Interviewer: A lone phenylalanine is the only aromatic residue in this site on a DUF2492 family protein from Corallincola. The binder is an antibody Fv, numbered sequentially along each chain.

The target is: MTSIHGHKVLELILSSAPNQSLTELRQLVINNFGADAIYHTCSESDMDLDSLLAFFVARGKVAGDDGALNVDETKICQHH

The starting design is: VH: EVQLVESGGGLVQPGGSLRLSCAASGYTFTDNYINWVRQAPGKGLEWVGWIDTDTGETTYAADFKRRFTFSLDTSKSTAYLQMNSLRAEDTAVYYCAKMEFIYSFARKEFDVWGQGTLVTVSS VL: DIQMTQSPSSLSASVGDRVTITCSASQDIIKVLNWYQQKPGKAPKVLIYFASRLQSGVPSRFSGSGSGTDFTLTISSLQPEDFATYYCQQNLNGKSTFGQGTKVEIK

The predicted pose of the binder on its target:
Amino acid sequence: MTSIHGHKVLELILSSAPNQSLTELRQLVINNFGADAIYHTCSESDMDLDSLLAFFVARGKVAGDDGALNVDETKICQHH
Amino acid sequence: EVQLVESGGGLVQPGGSLRLSCAASGYTFTDNYINWVRQAPGKGLEWVGWIDTDTGETTYAADFKRRFTFSLDTSKSTAYLQMNSLRAEDTAVYYCAKMEFIYSFARKEFDVWGQGTLVTVSS
Amino acid sequence: DIQMTQSPSSLSASVGDRVTITCSASQDIIKVLNWYQQKPGKAPKVLIYFASRLQSGVPSRFSGSGSGTDFTLTISSLQPEDFATYYCQQNLNGKSTFGQGTKVEIK
Repeated sequence: MTSIHGHKVLELILSSAPNQSLTELRQLVINNFGADAIYHTCSESDMDLDSLLAFFVARGKVAGDDGALNVDETKICQHH
Repeated sequence: EVQLVESGGGLVQPGGSLRLSCAASGYTFTDNYINWVRQAPGKGLEWVGWIDTDTGETTYAADFKRRFTFSLDTSKSTAYLQMNSLRAEDTAVYYCAKMEFIYSFARKEFDVWGQGTLVTVSS
Repeated sequence: DIQMTQSPSSLSASVGDRVTITCSASQDIIKVLNWYQQKPGKAPKVLIYFASRLQSGVPSRFSGSGSGTDFTLTISSLQPEDFATYYCQQNLNGKSTFGQGTKVEIK
């Protein structure tokens, strides 16, 4: 199975309803890429979904409180 | 050896001020946050806030925002906690602890702690 | 802010017992949950980070599990040096909170 780049996941989240919970984001991502998908970023590989979400929050790519989570567009790369 | 050493604790009257120091050694000071955590006698750990040792950016727990201020002297690899308008409930051991911020999303633990410095606020 | 509730607040156990401590978060923290051990008069030391990853130098009898809101620290066979107070800590959004602590005492 090919590893999915995290920017694809950020684009998916950005194109969905704003102000999501972590549970809603997990379900959104699973519905689009499958429960067993593996993810990577420029700096990390071999990530499960929870590791990817923790990465997004740690780097500020997804910000807010649970139920009010949004992508910070200034922190994603549209061409990469 | 990575080490943090707190100093500056002591006895102070209510309404007084005190500045604590956290001297760091054995690692790159500007690659880490310095967190402050306090523990009142017989009580649990309470996070006070952090300072980004590279940018000087700070975050405080809500209860401390107006009375406590963090600062740095990077030439001495030292962080400071300025405490003002001290109250009896501020009596605690104050720890500083480091947290790496650049290299791992999973490493959000406070990996090295000082031994603490006691602040007693009493008439 | 995210509240962390530990259970139990204290327990009594014997050397060799299996000890389980739980920690509940008021909202989803993914796996950004750490466990600390503190002995009287000493600074805390980290045992487990990212819910289940063992800190270097920590004995393998310590393990952590959980994701989301509910987390567990397990000591598989309690040793004399494990009588201490244990704290969980969330650090998801850069505003850390600790649980109130669990004191593990000799029975």

How do they meet?

Designer: That phenylalanine, target F55, joins E44, M47, S51 and A54 in cradling heavy-chain F105, while the light chain covers neighbouring helical surface. Every structure and outcome here is computed, and none is measured.

Interviewer: The first trial pairs light-chain V32->Y and N93->G. What happens?

Designer: It underperforms badly in silico. Light-chain V32 only grazes target A54, as light-chain N93 does target D65, yet the variant has no reliable placement. Crowding by tyrosine or loop flexibility from glycine could be responsible.

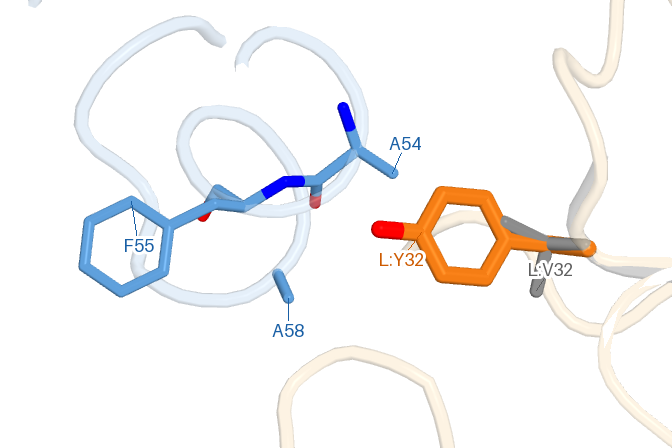
Light-chain V32->Y is overlaid on the earlier pose, with the old side chain gray, the new one orange and target A54, F55 and A58 blue. These views use one predicted model apiece and draw its polar contacts as dashes; the discussion ignores those that don't recur across predictions.

Interviewer: What about heavy-chain F105->N with light-chain N93->P?

Designer: They are predicted to be very harmful, and no convincing pose emerges. A small, polar asparagine probably cannot replace the CDR-H3 ring against target M47 and F55, and proline may distort CDR-L3.

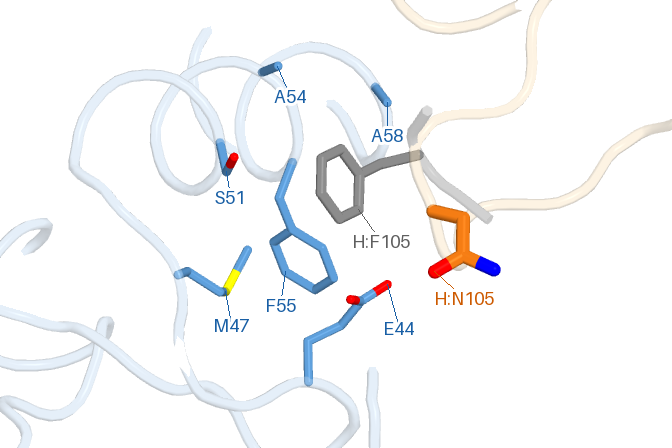
Heavy-chain F105->N is shown with target M47, A54 and F55.

Interviewer: And light-chain R53->P with L92->F?

Designer: This trial underperforms in silico. Proline gives up a faint CDR-L2 contact with target S51, while phenylalanine rests on target V57 just as leucine does. Heavy-chain I102 even gains a backbone hydrogen bond to target R59, so the contacts leave the decline unexplained.

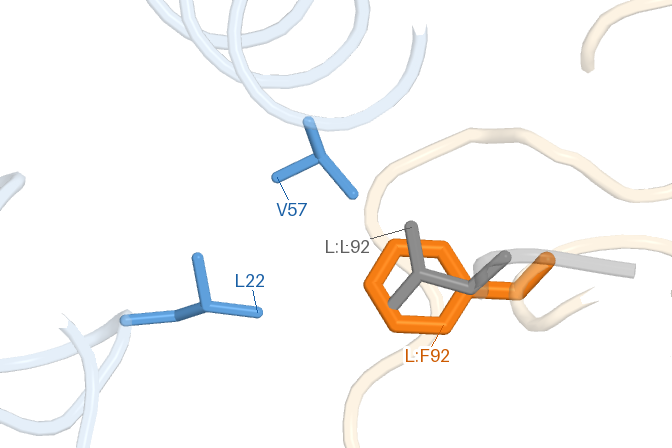
Light-chain L92->F appears with target L22 and V57.

Interviewer: How do light-chain Q27->H and D28->E fare?

Designer: They are predicted to destabilize the complex. In CDR-L1, the glutamine brushes target D66, while the aspartate lies against target L22 and forms a salt bridge with R26. Glutamate keeps the charge, but its extra length may fit poorly. The new contacts are too uncertain to tell.

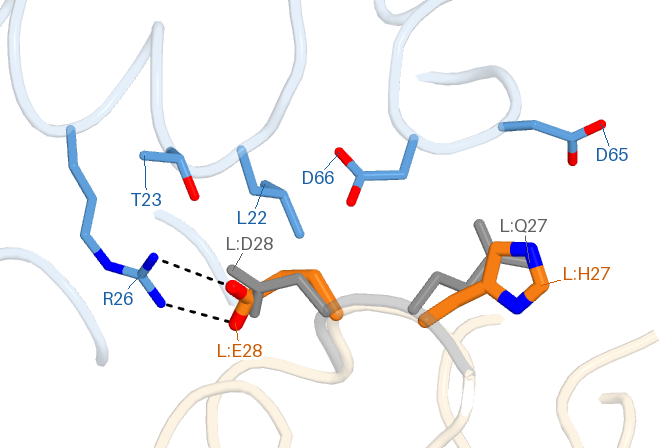
Light-chain Q27->H and D28->E are drawn with target L22, R26 and D66.

Interviewer: What follows from heavy-chain Y103->S and light-chain V32->A?

Designer: Marked underperformance in silico, with no dependable pose. The original residues only skim target E44 and A54, respectively, so direct contacts explain little. Shrinking them might remove support within the loops.

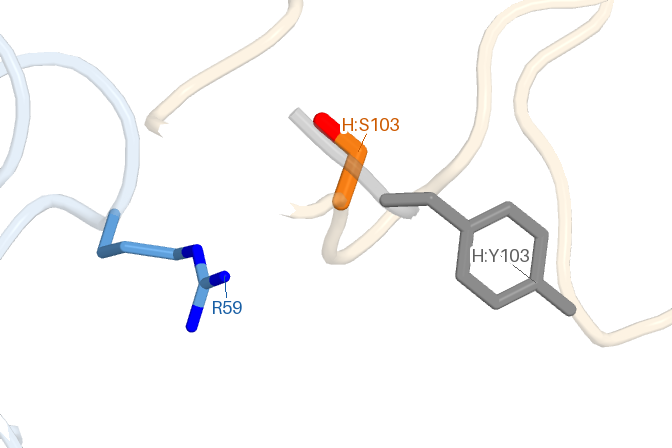
Heavy-chain Y103->S is shown with target R59.

Interviewer: And heavy-chain I102->W with F105->L?

Designer: The pair is predicted to destabilize the complex severely, leaving its arrangement unclear. Leucine is hydrophobic but may not cover target M47 and F55 as a flat ring does. Alternatively, tryptophan may be too bulky where isoleucine just reaches target R59.

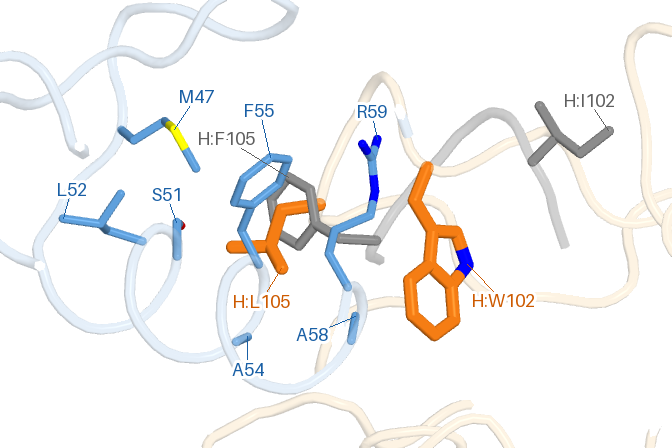
Heavy-chain I102->W and F105->L appear with target M47, F55 and R59.

Interviewer: What do light-chain V32->F and F50->S do?

Designer: They are predicted to be harmful. Light-chain F50, in CDR-L2, leans on target A54, which light-chain V32 merely grazes. A ring on the neighbouring loop may not replace that packing, though the variant cannot be placed with confidence.

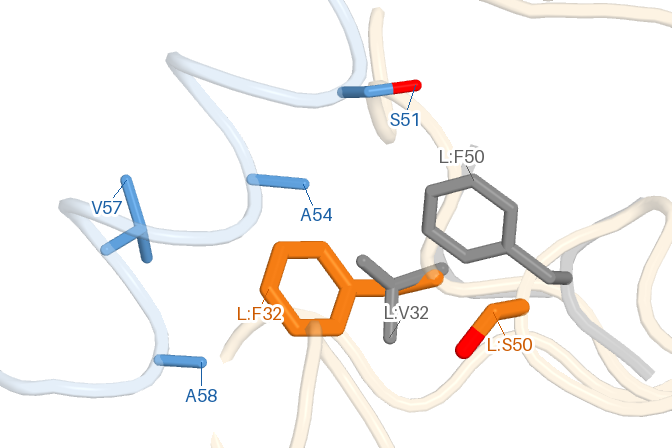
Light-chain V32->F and F50->S are shown with target S51, A54 and V57.

Interviewer: How about heavy-chain F105->R with light-chain G94->L?

Designer: That underperforms heavily in silico and yields no trustworthy pose. Arginine brings a charge to the ring's largely nonpolar seat, which is probably costly despite target E44 nearby. The glycine has no stable target contact, but leucine could strain CDR-L3.

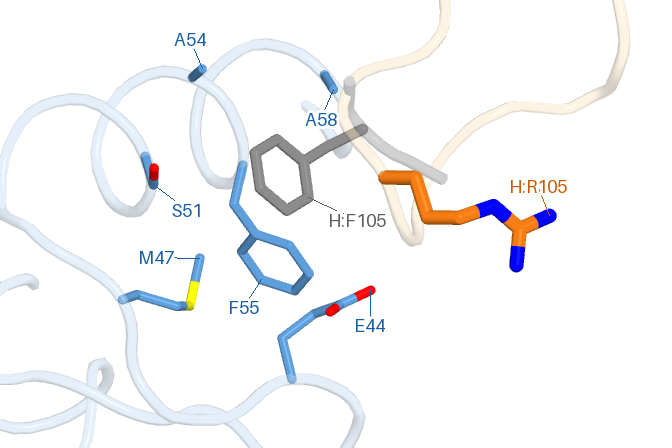
Heavy-chain F105->R is laid onto the earlier pose beside target E44, M47 and F55.

Interviewer: And light-chain D28->E with I30->P?

Designer: Those mutations are predicted to be very harmful, and the pose is unresolved. Light-chain I30 nestles among target L22, D50, L53 and A54. Proline plausibly loses that packing and bends CDR-L1, while glutamate may disturb the salt bridge to target R26.

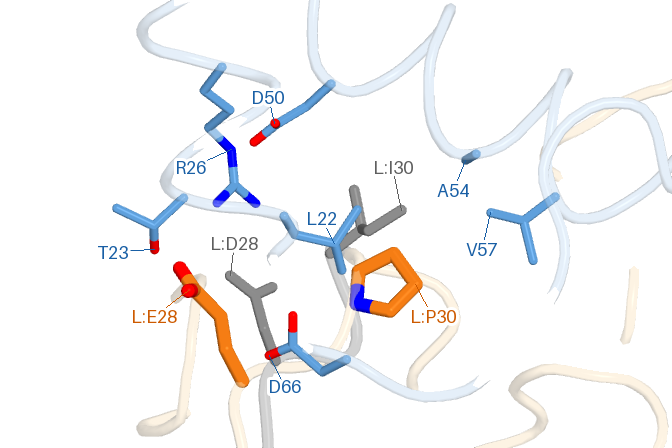
Light-chain D28->E and I30->P are overlaid on the earlier pose with target L22, R26, D50 and A54.

Interviewer: What about heavy-chain F105->S with light-chain V32->L?

Designer: Strong destabilization is predicted, with no clear placement. Serine is probably too small and polar to replace the ring against target M47 and F55. The longer leucine near target A54 may contribute too.

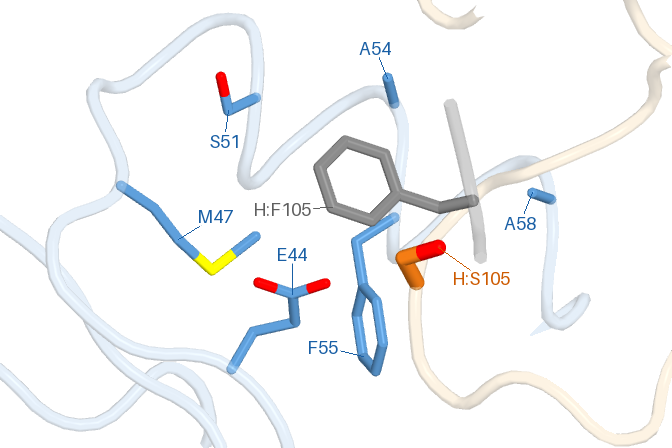
Heavy-chain F105->S is drawn with target M47, A54 and F55.

Interviewer: And heavy-chain K108->F with light-chain F50->H?

Designer: It greatly underperforms in silico, so the start remains the working design. The CDR-H3 lysine lies against target A58 and the original phenylalanine against target A54. Neither replacement can be located reliably, but added bulk or a more polar ring may suit these alanines poorly.

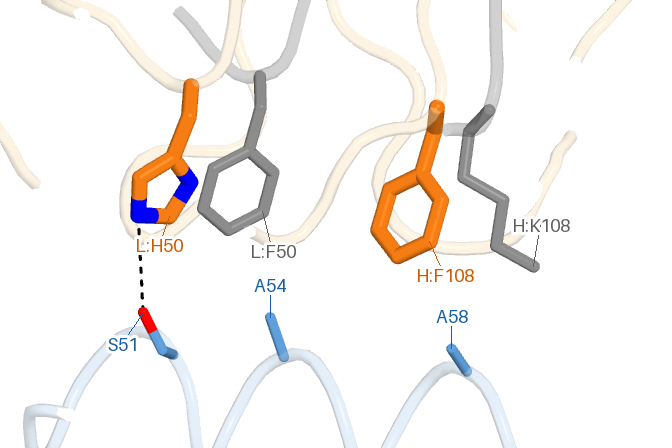
Heavy-chain K108->F and light-chain F50->H appear with target S51, A54 and A58.

Interviewer: How do heavy-chain Y103->R and light-chain N93->R fare?

Designer: They are predicted to be helpful, and both enter the working design. Where tyrosine skims target E44, heavy-chain R103 rests against target R59 and makes a backbone hydrogen bond with it. Light-chain R93 trades a glancing contact with target D65 for a hydrogen bond to the backbone of G64. Arginine's reach and charge may suit that acidic loop, but either mutation could supply the gain.

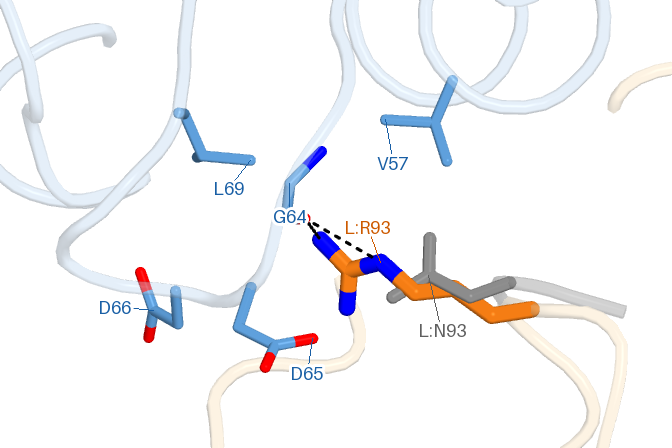
Light-chain N93->R is shown with target G64, D65 and D66.

Interviewer: From there, what about heavy-chain R103->I and F105->Q?

Designer: The pair is predicted to destabilize the complex sharply, and no credible pose remains. Polar glutamine probably replaces the ring poorly against target M47 and F55, while branched isoleucine may disrupt the contact with target R59.

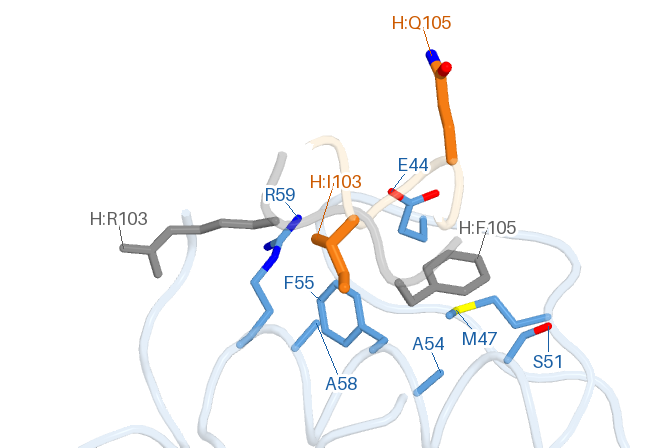
Heavy-chain R103->I and F105->Q are laid onto the earlier pose with target M47, F55 and R59.

Interviewer: And light-chain D28->M with I30->M?

Designer: In silico, it underperforms the working design by a wide margin. Light-chain M30 keeps isoleucine's partners, and light-chain M28 still touches target L22 and R26, but the salt bridge is gone. Light-chain K31 also stops resting on target D50. This suggests that packing alone is insufficient here, although methionine's flexibility could matter too.

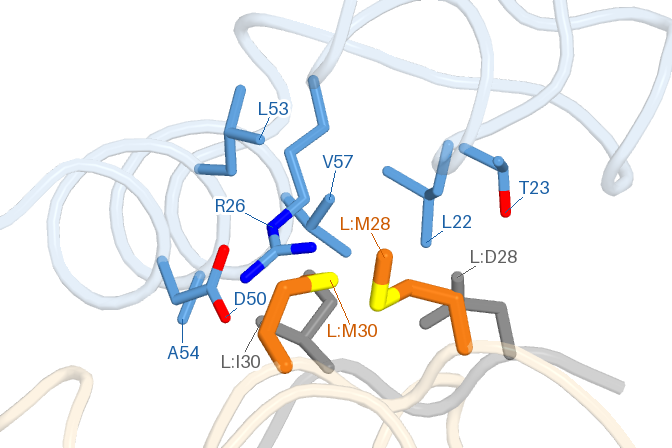
Light-chain D28->M and I30->M appear with target L22, R26, D50 and L53.

Interviewer: What do heavy-chain I102->K and R103->Y do?

Designer: They greatly outperform the working design in silico, and both are kept. Heavy-chain I102 has no lasting target contact in that design, whereas lysine grazes target R59. The restored tyrosine also only grazes it, giving up arginine's hydrogen bond and packing. Heavy-chain F101 gains packing against target A58, while heavy-chain F105 loses it against target S51. CDR-H3 may settle differently, but these contacts do not fully explain so large a gain.

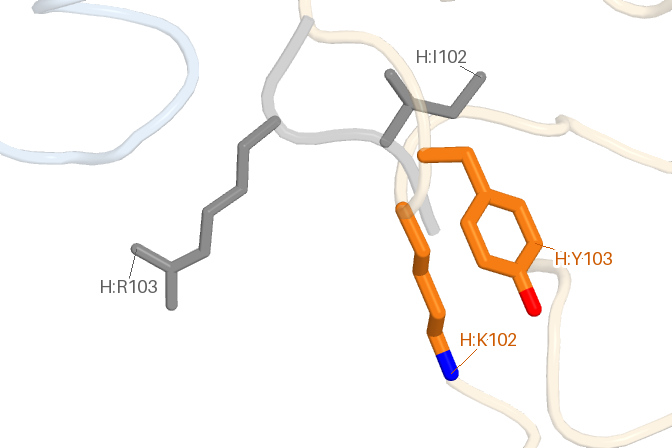
Heavy-chain I102->K and R103->Y are shown with the old binder laid onto the new pose.

Interviewer: Which design comes out best overall?

Designer: That one, which differs from the start only by heavy-chain I102->K and light-chain N93->R. It far outperforms the start in silico, with moderate confidence in the modelled interface.

Its sequence is: VH: EVQLVESGGGLVQPGGSLRLSCAASGYTFTDNYINWVRQAPGKGLEWVGWIDTDTGETTYAADFKRRFTFSLDTSKSTAYLQMNSLRAEDTAVYYCAKMEFKYSFARKEFDVWGQGTLVTVSS VL: DIQMTQSPSSLSASVGDRVTITCSASQDIIKVLNWYQQKPGKAPKVLIYFASRLQSGVPSRFSGSGSGTDFTLTISSLQPEDFATYYCQQNLRGKSTFGQGTKVEIK

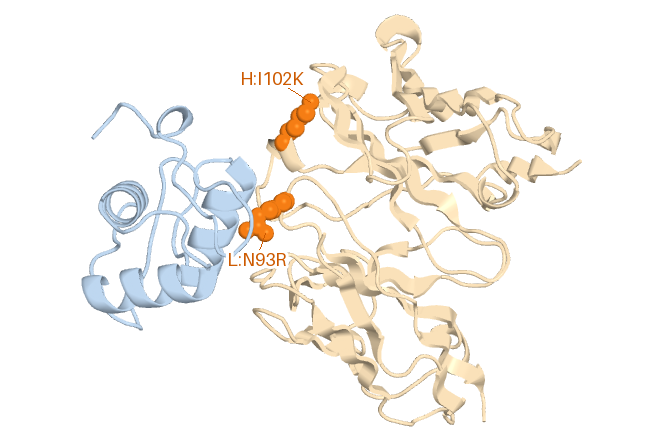
The final complex shows the target in pale blue and the binder in pale orange, with heavy-chain K102 and light-chain R93 as orange spheres.

Interviewer: So what does this target want from a binder?

Designer: The predictions favor a hydrophobic centre. Heavy-chain F105 covers target M47, A54, F55 and A58, and heavy-chain F101 meets target A58 and R59. Light-chain I30 supplies a branched side chain at target L22 and L53, light-chain F50 a ring at target A54, and light-chain L92 aliphatic packing at target V57.

Around that centre they favor complementary polar groups: light-chain D28 for target R26, light-chain K31 for target D48, and light-chain framework S67 for target D50. Light-chain R93, by target G64 and D65, is favored together with heavy-chain K102, though neither is assessed alone.

The predictions disfavor every variant that replaces heavy-chain F105 or light-chain D28, I30, V32 or F50, even conservatively. Because the mutations come in pairs, individual blame remains an inference, best supported for heavy-chain F105.